# Nanobody variants against a YCII-related domain-containing protein

The target was a YCII-related domain-containing protein from Actinomycetes, possibly a single domain of it: MPRFMGFVRMEEGIGTPPQALFDAMDAHIGERAAKGVFLDGGGLYGTEDAVNFVVRQGEVSRVDGPYAEAKEVVGGWAIMQYDTLEEAVADQREFAELHAKYWPEATVVATLRQISTGPEAPGD

The starting binder was a nanobody (VHH): EVQLVESGGGVVQPGGSLRLSCAASGFTAEITVSYWYRQAAGIERELIASIWGEDKTYYVDSVKGRFTISRDNSENTMYLQMNSLRAEDTGLYYCAKLTRDRDPDLDGKDLTWYWGQGTLVTVSS

Backbone model:
Amino acid sequence: MPRFMGFVRMEEGIGTPPQALFDAMDAHIGERAAKGVFLDGGGLYGTEDAVNFVVRQGEVSRVDGPYAEAKEVVGGWAIMQYDTLEEAVADQREFAELHAKYWPEATVVATLRQISTGPEAPGD
Amino acid sequence: EVQLVESGGGVVQPGGSLRLSCAASGFTAEITVSYWYRQAAGIERELIASIWGEDKTYYVDSVKGRFTISRDNSENTMYLQMNSLRAEDTGLYYCAKLTRDRDPDLDGKDLTWYWGQGTLVTVSS
């Protein structure tokens, strides 16, 4: 079954989501988890403790957080499965609509990417 | 310590019925979803049925109309009533529960899966 990774991206420092949004997300996630659609997910803390290794021209350097002002961050992540892309997109739209309804002042990007499949292992 | 203990498995003829039970103890986090999974020999576990919220239920197509999930919250026990059993229903049946930590400062939740040891169901003539 095809798997997808979802991200919720927002400007760092945008504030805490309203309780009504958390409640709506809990119901949405619970239903999808109960149906075997939502496989795993979580929140991410702000970038204060973030670690980056930048690879440039064969050289590795480390650049830690916090990120620069107004930089976009990932606030949450999910792994999901659907029979079709159309189903995945419909559910991601519903998730985005919860943000529009309960947190209309925020600018949030709800991103959906399909997880690649590796080569099929021979006969094992 | 969290424990999930399944019971009620056994040998039954095709067309027969069984009722599985899952006794839960030791949970301190909120249970979001309770599940029945099954595993036939040589294949991965498959979701069968789930119960959540105010007794909302879900069934996969292969068991819909034949199996009924239910629970008794006063006894911390969940059930699977299996009717019209078929040979393809043979397998190890697992109780599972998903909990979450409610943290209002995160856009996501910490999720933890708990699994029982399984109870064997054999449908054969």

The site included a helical stretch of the target from Phe22 to Lys35, the strand from Leu39 to Gly43, and loop residues Phe38 and Tyr45. The nanobody's CDR1 and CDR2 loops gathered around target Ala33 and Ala34, while CDR3 reached Met25, Asp26, Phe38 and Tyr45. Residues are numbered sequentially along each chain, not by an antibody scheme. All structures and binding effects came from computation, not experiment.

## 1. Ser50Glu

Ser50Glu in CDR2 gave far lower predicted affinity than the starting design. The serine had rested against target Ala34 and hydrogen-bonded to its backbone, whereas the glutamate variant could not be placed reliably. A longer, charged side chain probably suited this close approach poorly.

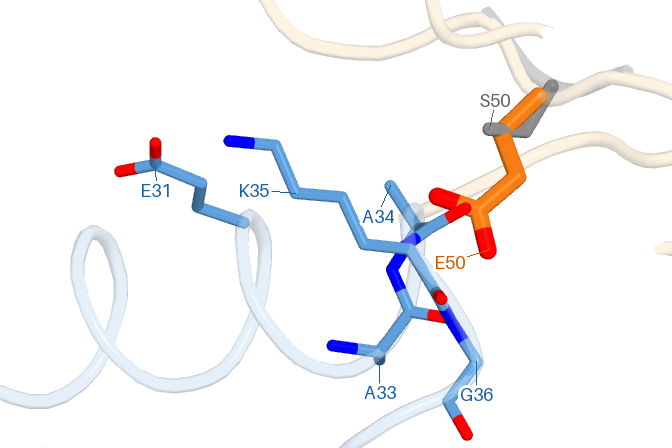
Ser50Glu overlaid on the earlier pose near target Ala33, Ala34 and Lys35, with the old side chain gray, the new one orange and target residues blue. Only one of the repeated predictions is pictured each time, with dashes for its possible hydrogen bonds; the text counts only contacts that most of the models share.

## 2. Gly108Tyr

Gly108Tyr in CDR3 was predicted to be strongly advantageous, and this candidate became the current lead. Glycine had only grazed target Gly42 and Gly43. Tyrosine lay against Val8, Met10, Met25, Gly75 and Gly76, hydrogen-bonded to His99 and made a backbone hydrogen bond with Gly43. Its ring appeared to fill a largely nonpolar hollow, where the target's glycines left room. Binder Asp103 and Asp105 also gained contact with target Tyr45.

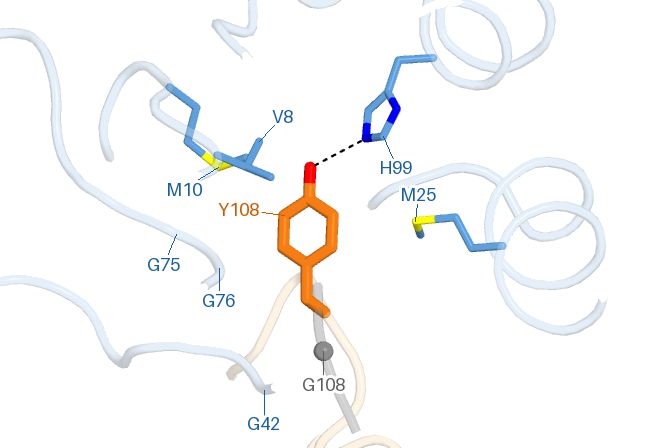
Gly108Tyr among target Val8, Met10, Met25, Gly75, Gly76 and His99.

## 3. Val33Thr and Tyr108Val

Predicted affinity fell far below that of the current lead when Val33Thr in CDR1 was combined with Tyr108Val. Binder Val33 had touched target Gly30 and Ala34, and Tyr108 had occupied the hollow. No dependable pose emerged. Losing the ring was a plausible cause, but the mutations could not be separated.

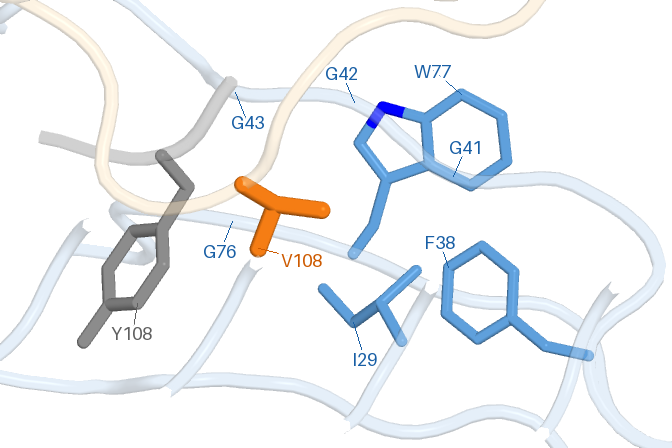
Tyr108Val with target Phe38, Gly41, Gly42, Gly43 and Gly76.

## 4. Tyr108Arg

Tyr108Arg was predicted to be severely damaging. Arginine merely brushed target Gly43, giving up the tyrosine's packing and its bond to His99, and binder Asp103 and Asp105 lost contact with target Tyr45. The charged group was presumably a poor match for a surface lined with valine and methionine.

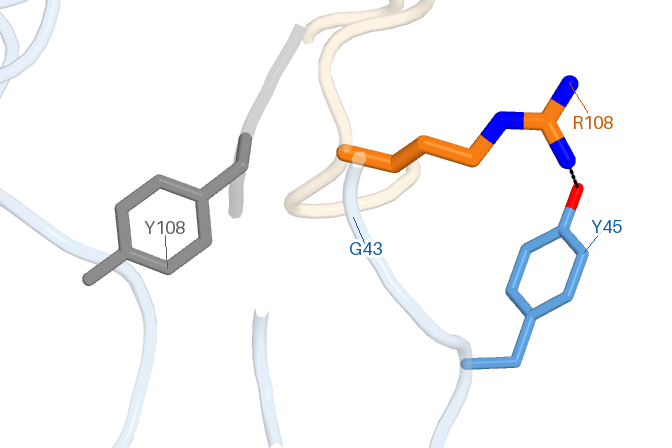
Tyr108Arg near target Gly43 and Tyr45, with the old binder overlaid on the new pose.

## 5. Tyr35His and Leu98Tyr

Pairing Tyr35His in CDR1 with Leu98Tyr in CDR3 lowered predicted affinity sharply. Binder Tyr35 had covered target Ala33 and Ala34 and hydrogen-bonded to the Ala33 backbone, while Leu98 had scarcely reached Ala33. The variant's pose was too uncertain to interpret. The shorter histidine may have failed to reproduce that bond, although either mutation could have contributed.

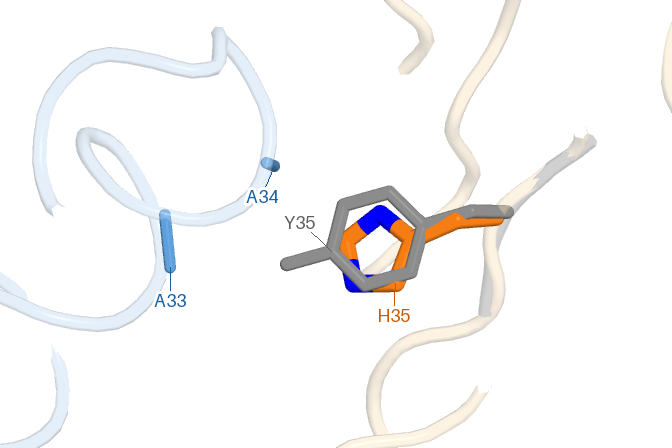
Tyr35His overlaid on the earlier pose beside target Ala33 and Ala34.

## 6. Thr32Phe and Asp107Pro

With Thr32Phe in CDR1 and Asp107Pro in CDR3, predicted affinity was higher, and both were carried forward. Threonine had hardly met target Gly30, whereas phenylalanine spread across Asp26, Ile29 and Gly30 on the helix. Proline kept the aspartate's contact with target Pro17 and added Gly75. Both supplied nonpolar surface, and proline may have stiffened the loop, but their individual contributions were unresolved.

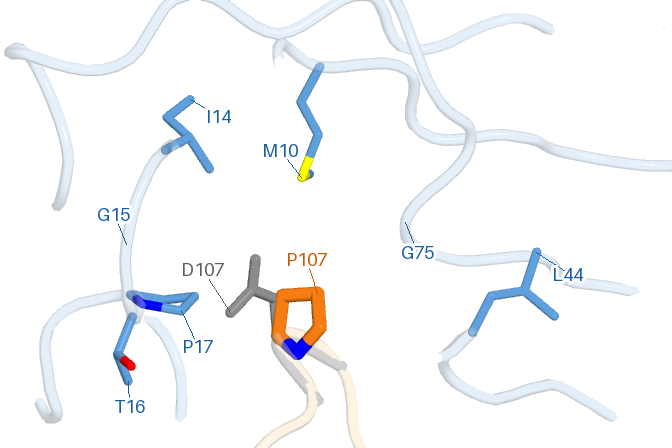
Asp107Pro with target Met10, Pro17, Leu44 and Gly75.

## 7. Leu106Ala and Leu111Tyr

The CDR3 mutations Leu106Ala and Leu111Tyr were together predicted to be advantageous and joined the current lead. Alanine retained contact with target Tyr45 but gave up Gly43 and Leu44. Tyr111 preserved the contact with target Phe38 and the backbone bond to Gly41, and traded packing against Asp40 for Ile29 and Gly41. Nearby, binder Leu98 reached target Phe38, and Pro107 shifted from target Pro17 to Met10. The gain may have reflected a better fit of the whole loop.

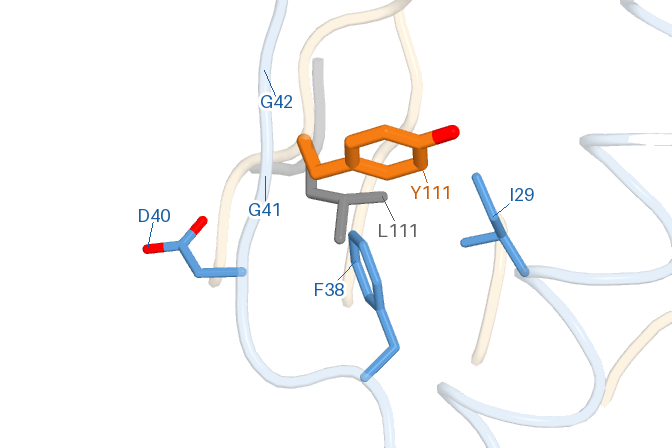
Leu111Tyr beside target Ile29, Phe38, Asp40 and Gly41.

## 8. Val33Lys

Val33Lys left predicted affinity much lower. Valine had sat against target Ala34, and no trustworthy pose was found with lysine. A long, charged side chain was probably hard to accommodate so near the helix.

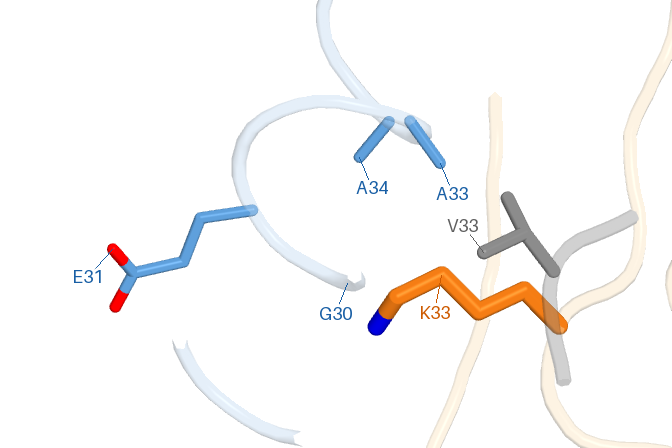
Val33Lys with target Gly30, Glu31, Ala33 and Ala34.

## 9. Tyr108Val

On its own, Tyr108Val was predicted to be damaging. Valine touched target Gly42, Gly43 and Gly76 but did not reach Val8, Met10, Met25 or His99. The backbone bond between binder Lys109 and target Gly43 also disappeared. Nonpolar character seemed insufficient without the tyrosine's reach.

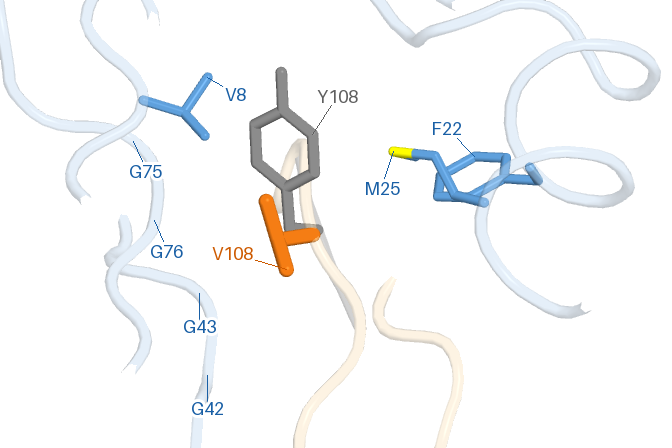
Tyr108Val among target Val8, Met25, Gly42, Gly43 and Gly76.

## 10. Asp105Met

Asp105Met in CDR3 left predicted affinity about the same and was not retained. Both side chains leaned on target Tyr45, suggesting that this contact did not depend on a negative charge.

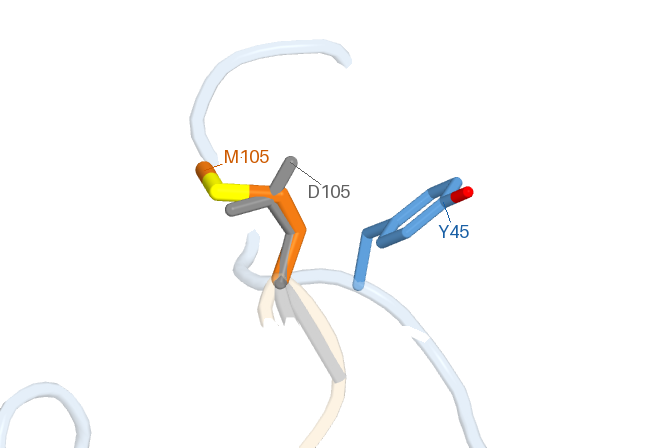
Asp105Met beside target Tyr45.

## 11. Ser50Asp and Tyr108Phe

The candidate carrying Ser50Asp and Tyr108Phe had far lower predicted affinity. Aspartate still touched target Ala34 but lost the hydrogen bond to its backbone, and binder Val33 and Tyr35 no longer packed against that alanine. Phenylalanine kept the ring contacts but, lacking a hydroxyl, could not bond to target His99. Either disruption, or both, could have caused the drop.

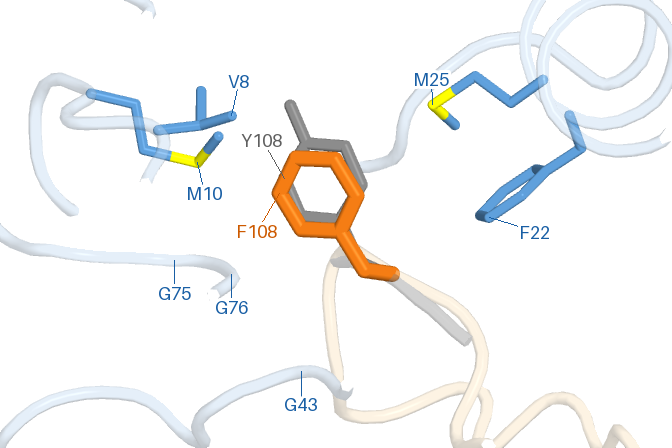
Tyr108Phe among target Val8, Met10, Met25, Gly75 and Gly76.

## 12. Ala106Phe and Tyr108Thr

Ala106Phe with Tyr108Thr was predicted to be highly damaging. Phenylalanine, like alanine, met only target Tyr45, while binder Asp103 lost its packing and hydrogen bond there. Threonine just skimmed target Gly42, Gly43 and Gly75. An emptied hollow would fit the earlier results at position 108, though the bulkier residue 106 may also have mattered.

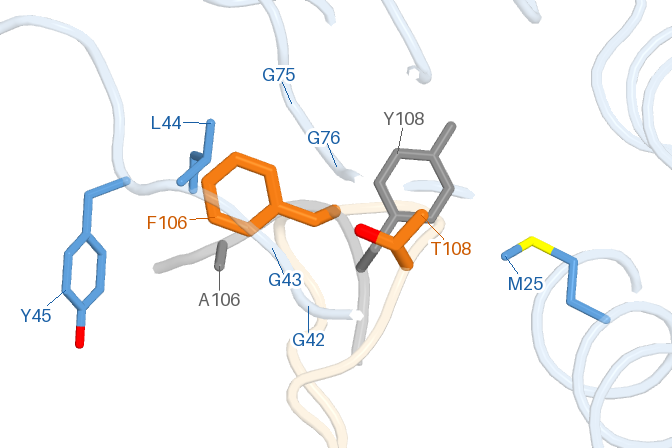
Tyr108Thr and Ala106Phe with target Gly42, Gly43, Tyr45 and Gly75.

## 13. Tyr35Pro and Leu98Tyr

Predicted affinity was lower with Tyr35Pro and Leu98Tyr. Proline made no lasting target contact, forfeiting the tyrosine's hold on Ala33 and Ala34. Tyr98 kept contact with target Phe38, added Ala33, and hydrogen-bonded to Asp40 and the Gly41 backbone. However, binder Asp110 and Tyr111 lost their bonds to the same strand, so the new interactions apparently did not repay the losses.

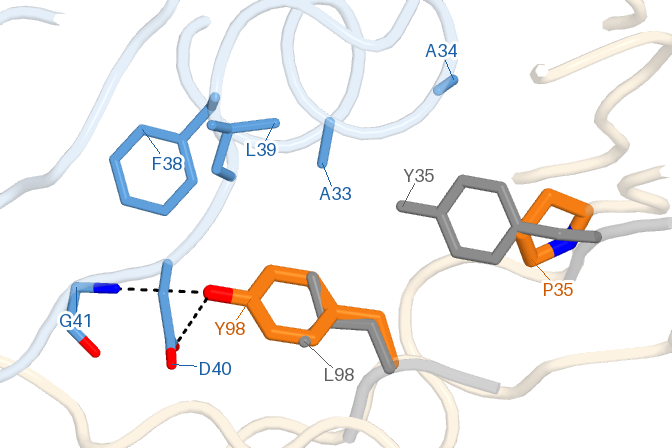
Leu98Tyr and Tyr35Pro with target Ala33, Ala34, Phe38, Asp40 and Gly41.

## 14. Val33Phe

A large fall in predicted affinity followed Val33Phe. The ring touched target Gly30 and Ala33 as well as Ala34, but binder Phe32, Tyr35 and Trp52 lost contact with target Ile29, Ala34 and Gly30, respectively. The added bulk probably displaced its neighbors from the helix.

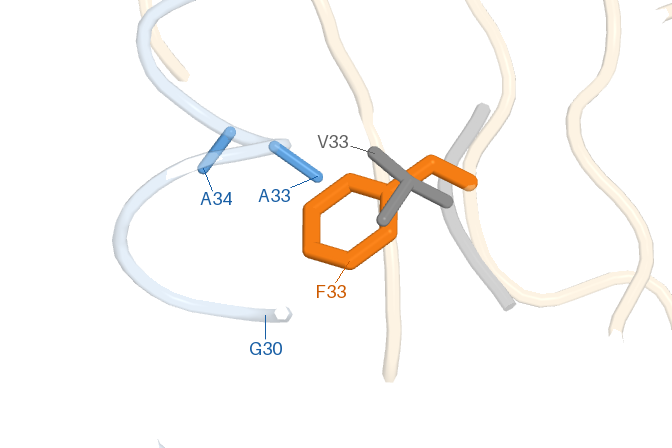
Val33Phe beside target Gly30, Ala33 and Ala34.

## 15. Lys109Tyr

Lys109Tyr in CDR3 was predicted to be tolerated, with no clear gain, and the current lead stood. Tyrosine maintained the contact with target Phe22 and the backbone bond to Gly43 but lost the salt bridge to Asp26. That bridge seemed dispensable, perhaps because binder Arg100 also paired with Asp26.

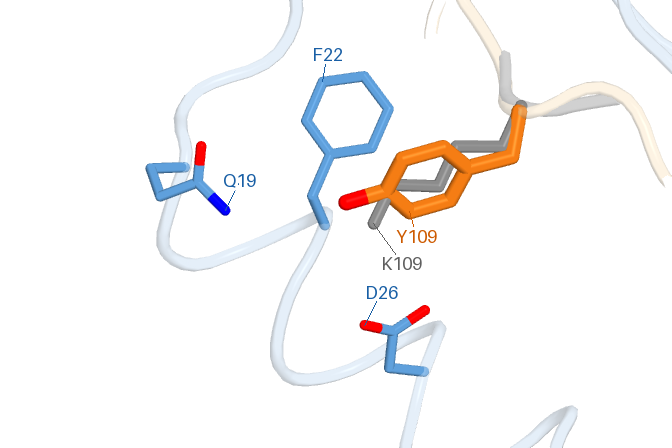
Lys109Tyr near target Gln19, Phe22 and Asp26.

## 16. Tyr58Phe

Tyr58Phe in CDR2 made little difference to predicted affinity and was not carried forward. Either ring rested against target Lys35, so the hydroxyl appeared to contribute little.

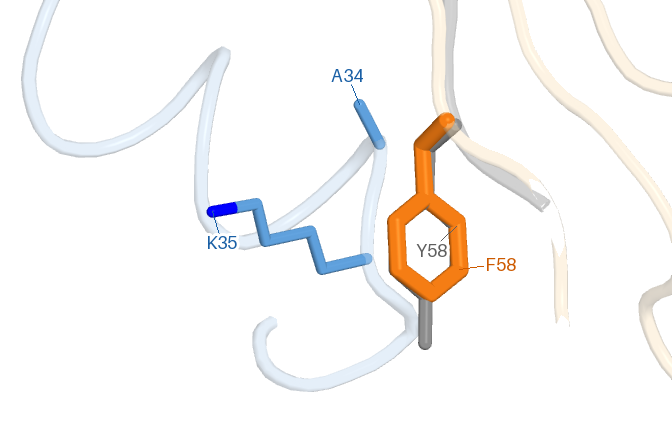
Tyr58Phe beside target Ala34 and Lys35.

## 17. Ser50Glu and Tyr58Lys

Together, Ser50Glu and Tyr58Lys were predicted to be severely damaging. The original residues had engaged target Ala34 and Lys35, and the variant yielded no reliable pose. Ser50Glu alone had behaved similarly in the starting design. Placing a lysine near target Lys35 may have added repulsion.

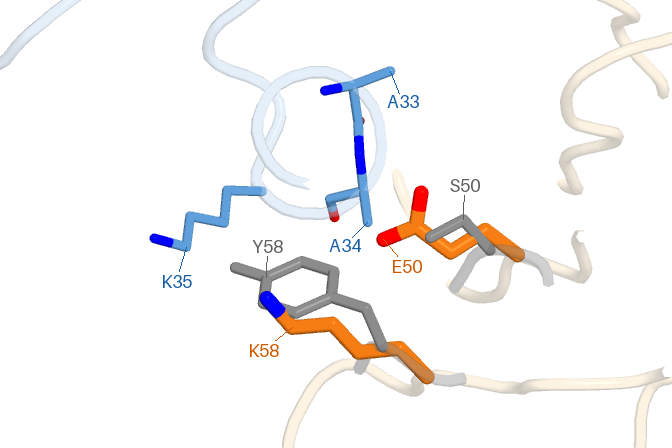
Ser50Glu and Tyr58Lys with target Ala33, Ala34 and Lys35.

## The final design and the target's preferences

Candidate 7 was the best overall, with far higher predicted affinity than the start. It carried Thr32Phe, Leu106Ala, Asp107Pro, Gly108Tyr and Leu111Tyr, and its interface was modelled with confidence.

Final sequence: EVQLVESGGGVVQPGGSLRLSCAASGFTAEIFVSYWYRQAAGIERELIASIWGEDKTYYVDSVKGRFTISRDNSENTMYLQMNSLRAEDTGLYYCAKLTRDRDPDAPYKDYTWYWGQGTLVTVSS

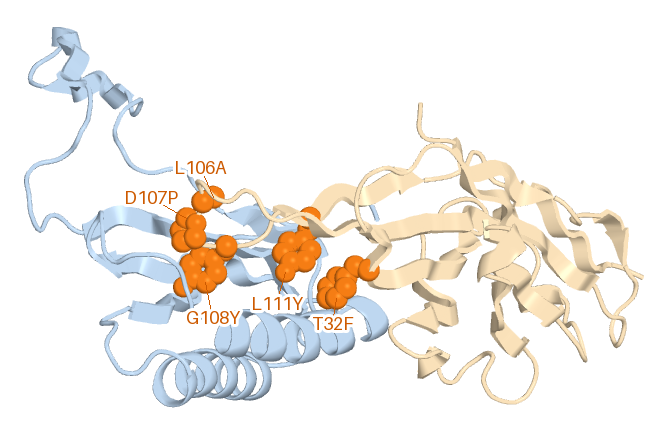
The final complex, with the target pale blue, the binder pale orange and side chains differing from the start as orange spheres.

The predictions most clearly favored tyrosine at binder position 108, reaching target Val8, Met10 and Met25 and bonding to His99. Every candidate with a smaller or charged residue there fared worse, and phenylalanine was never tested alone. Phe32 with Pro107, and Ala106 with Tyr111, were favored as pairs, while binder residues 109 to 111 held the backbone of the target strand.

Around target Ala33 and Ala34, the predictions favored a compact valine at binder position 33, with Tyr35 and the small Ser50 hydrogen-bonding to the helix backbone. They argued against bulk or charge at 33 and acidic residues at 50 and, from paired mutations only, against replacing Tyr35. Positions 58, 105 and 109 each accepted a substitution that preserved their packing.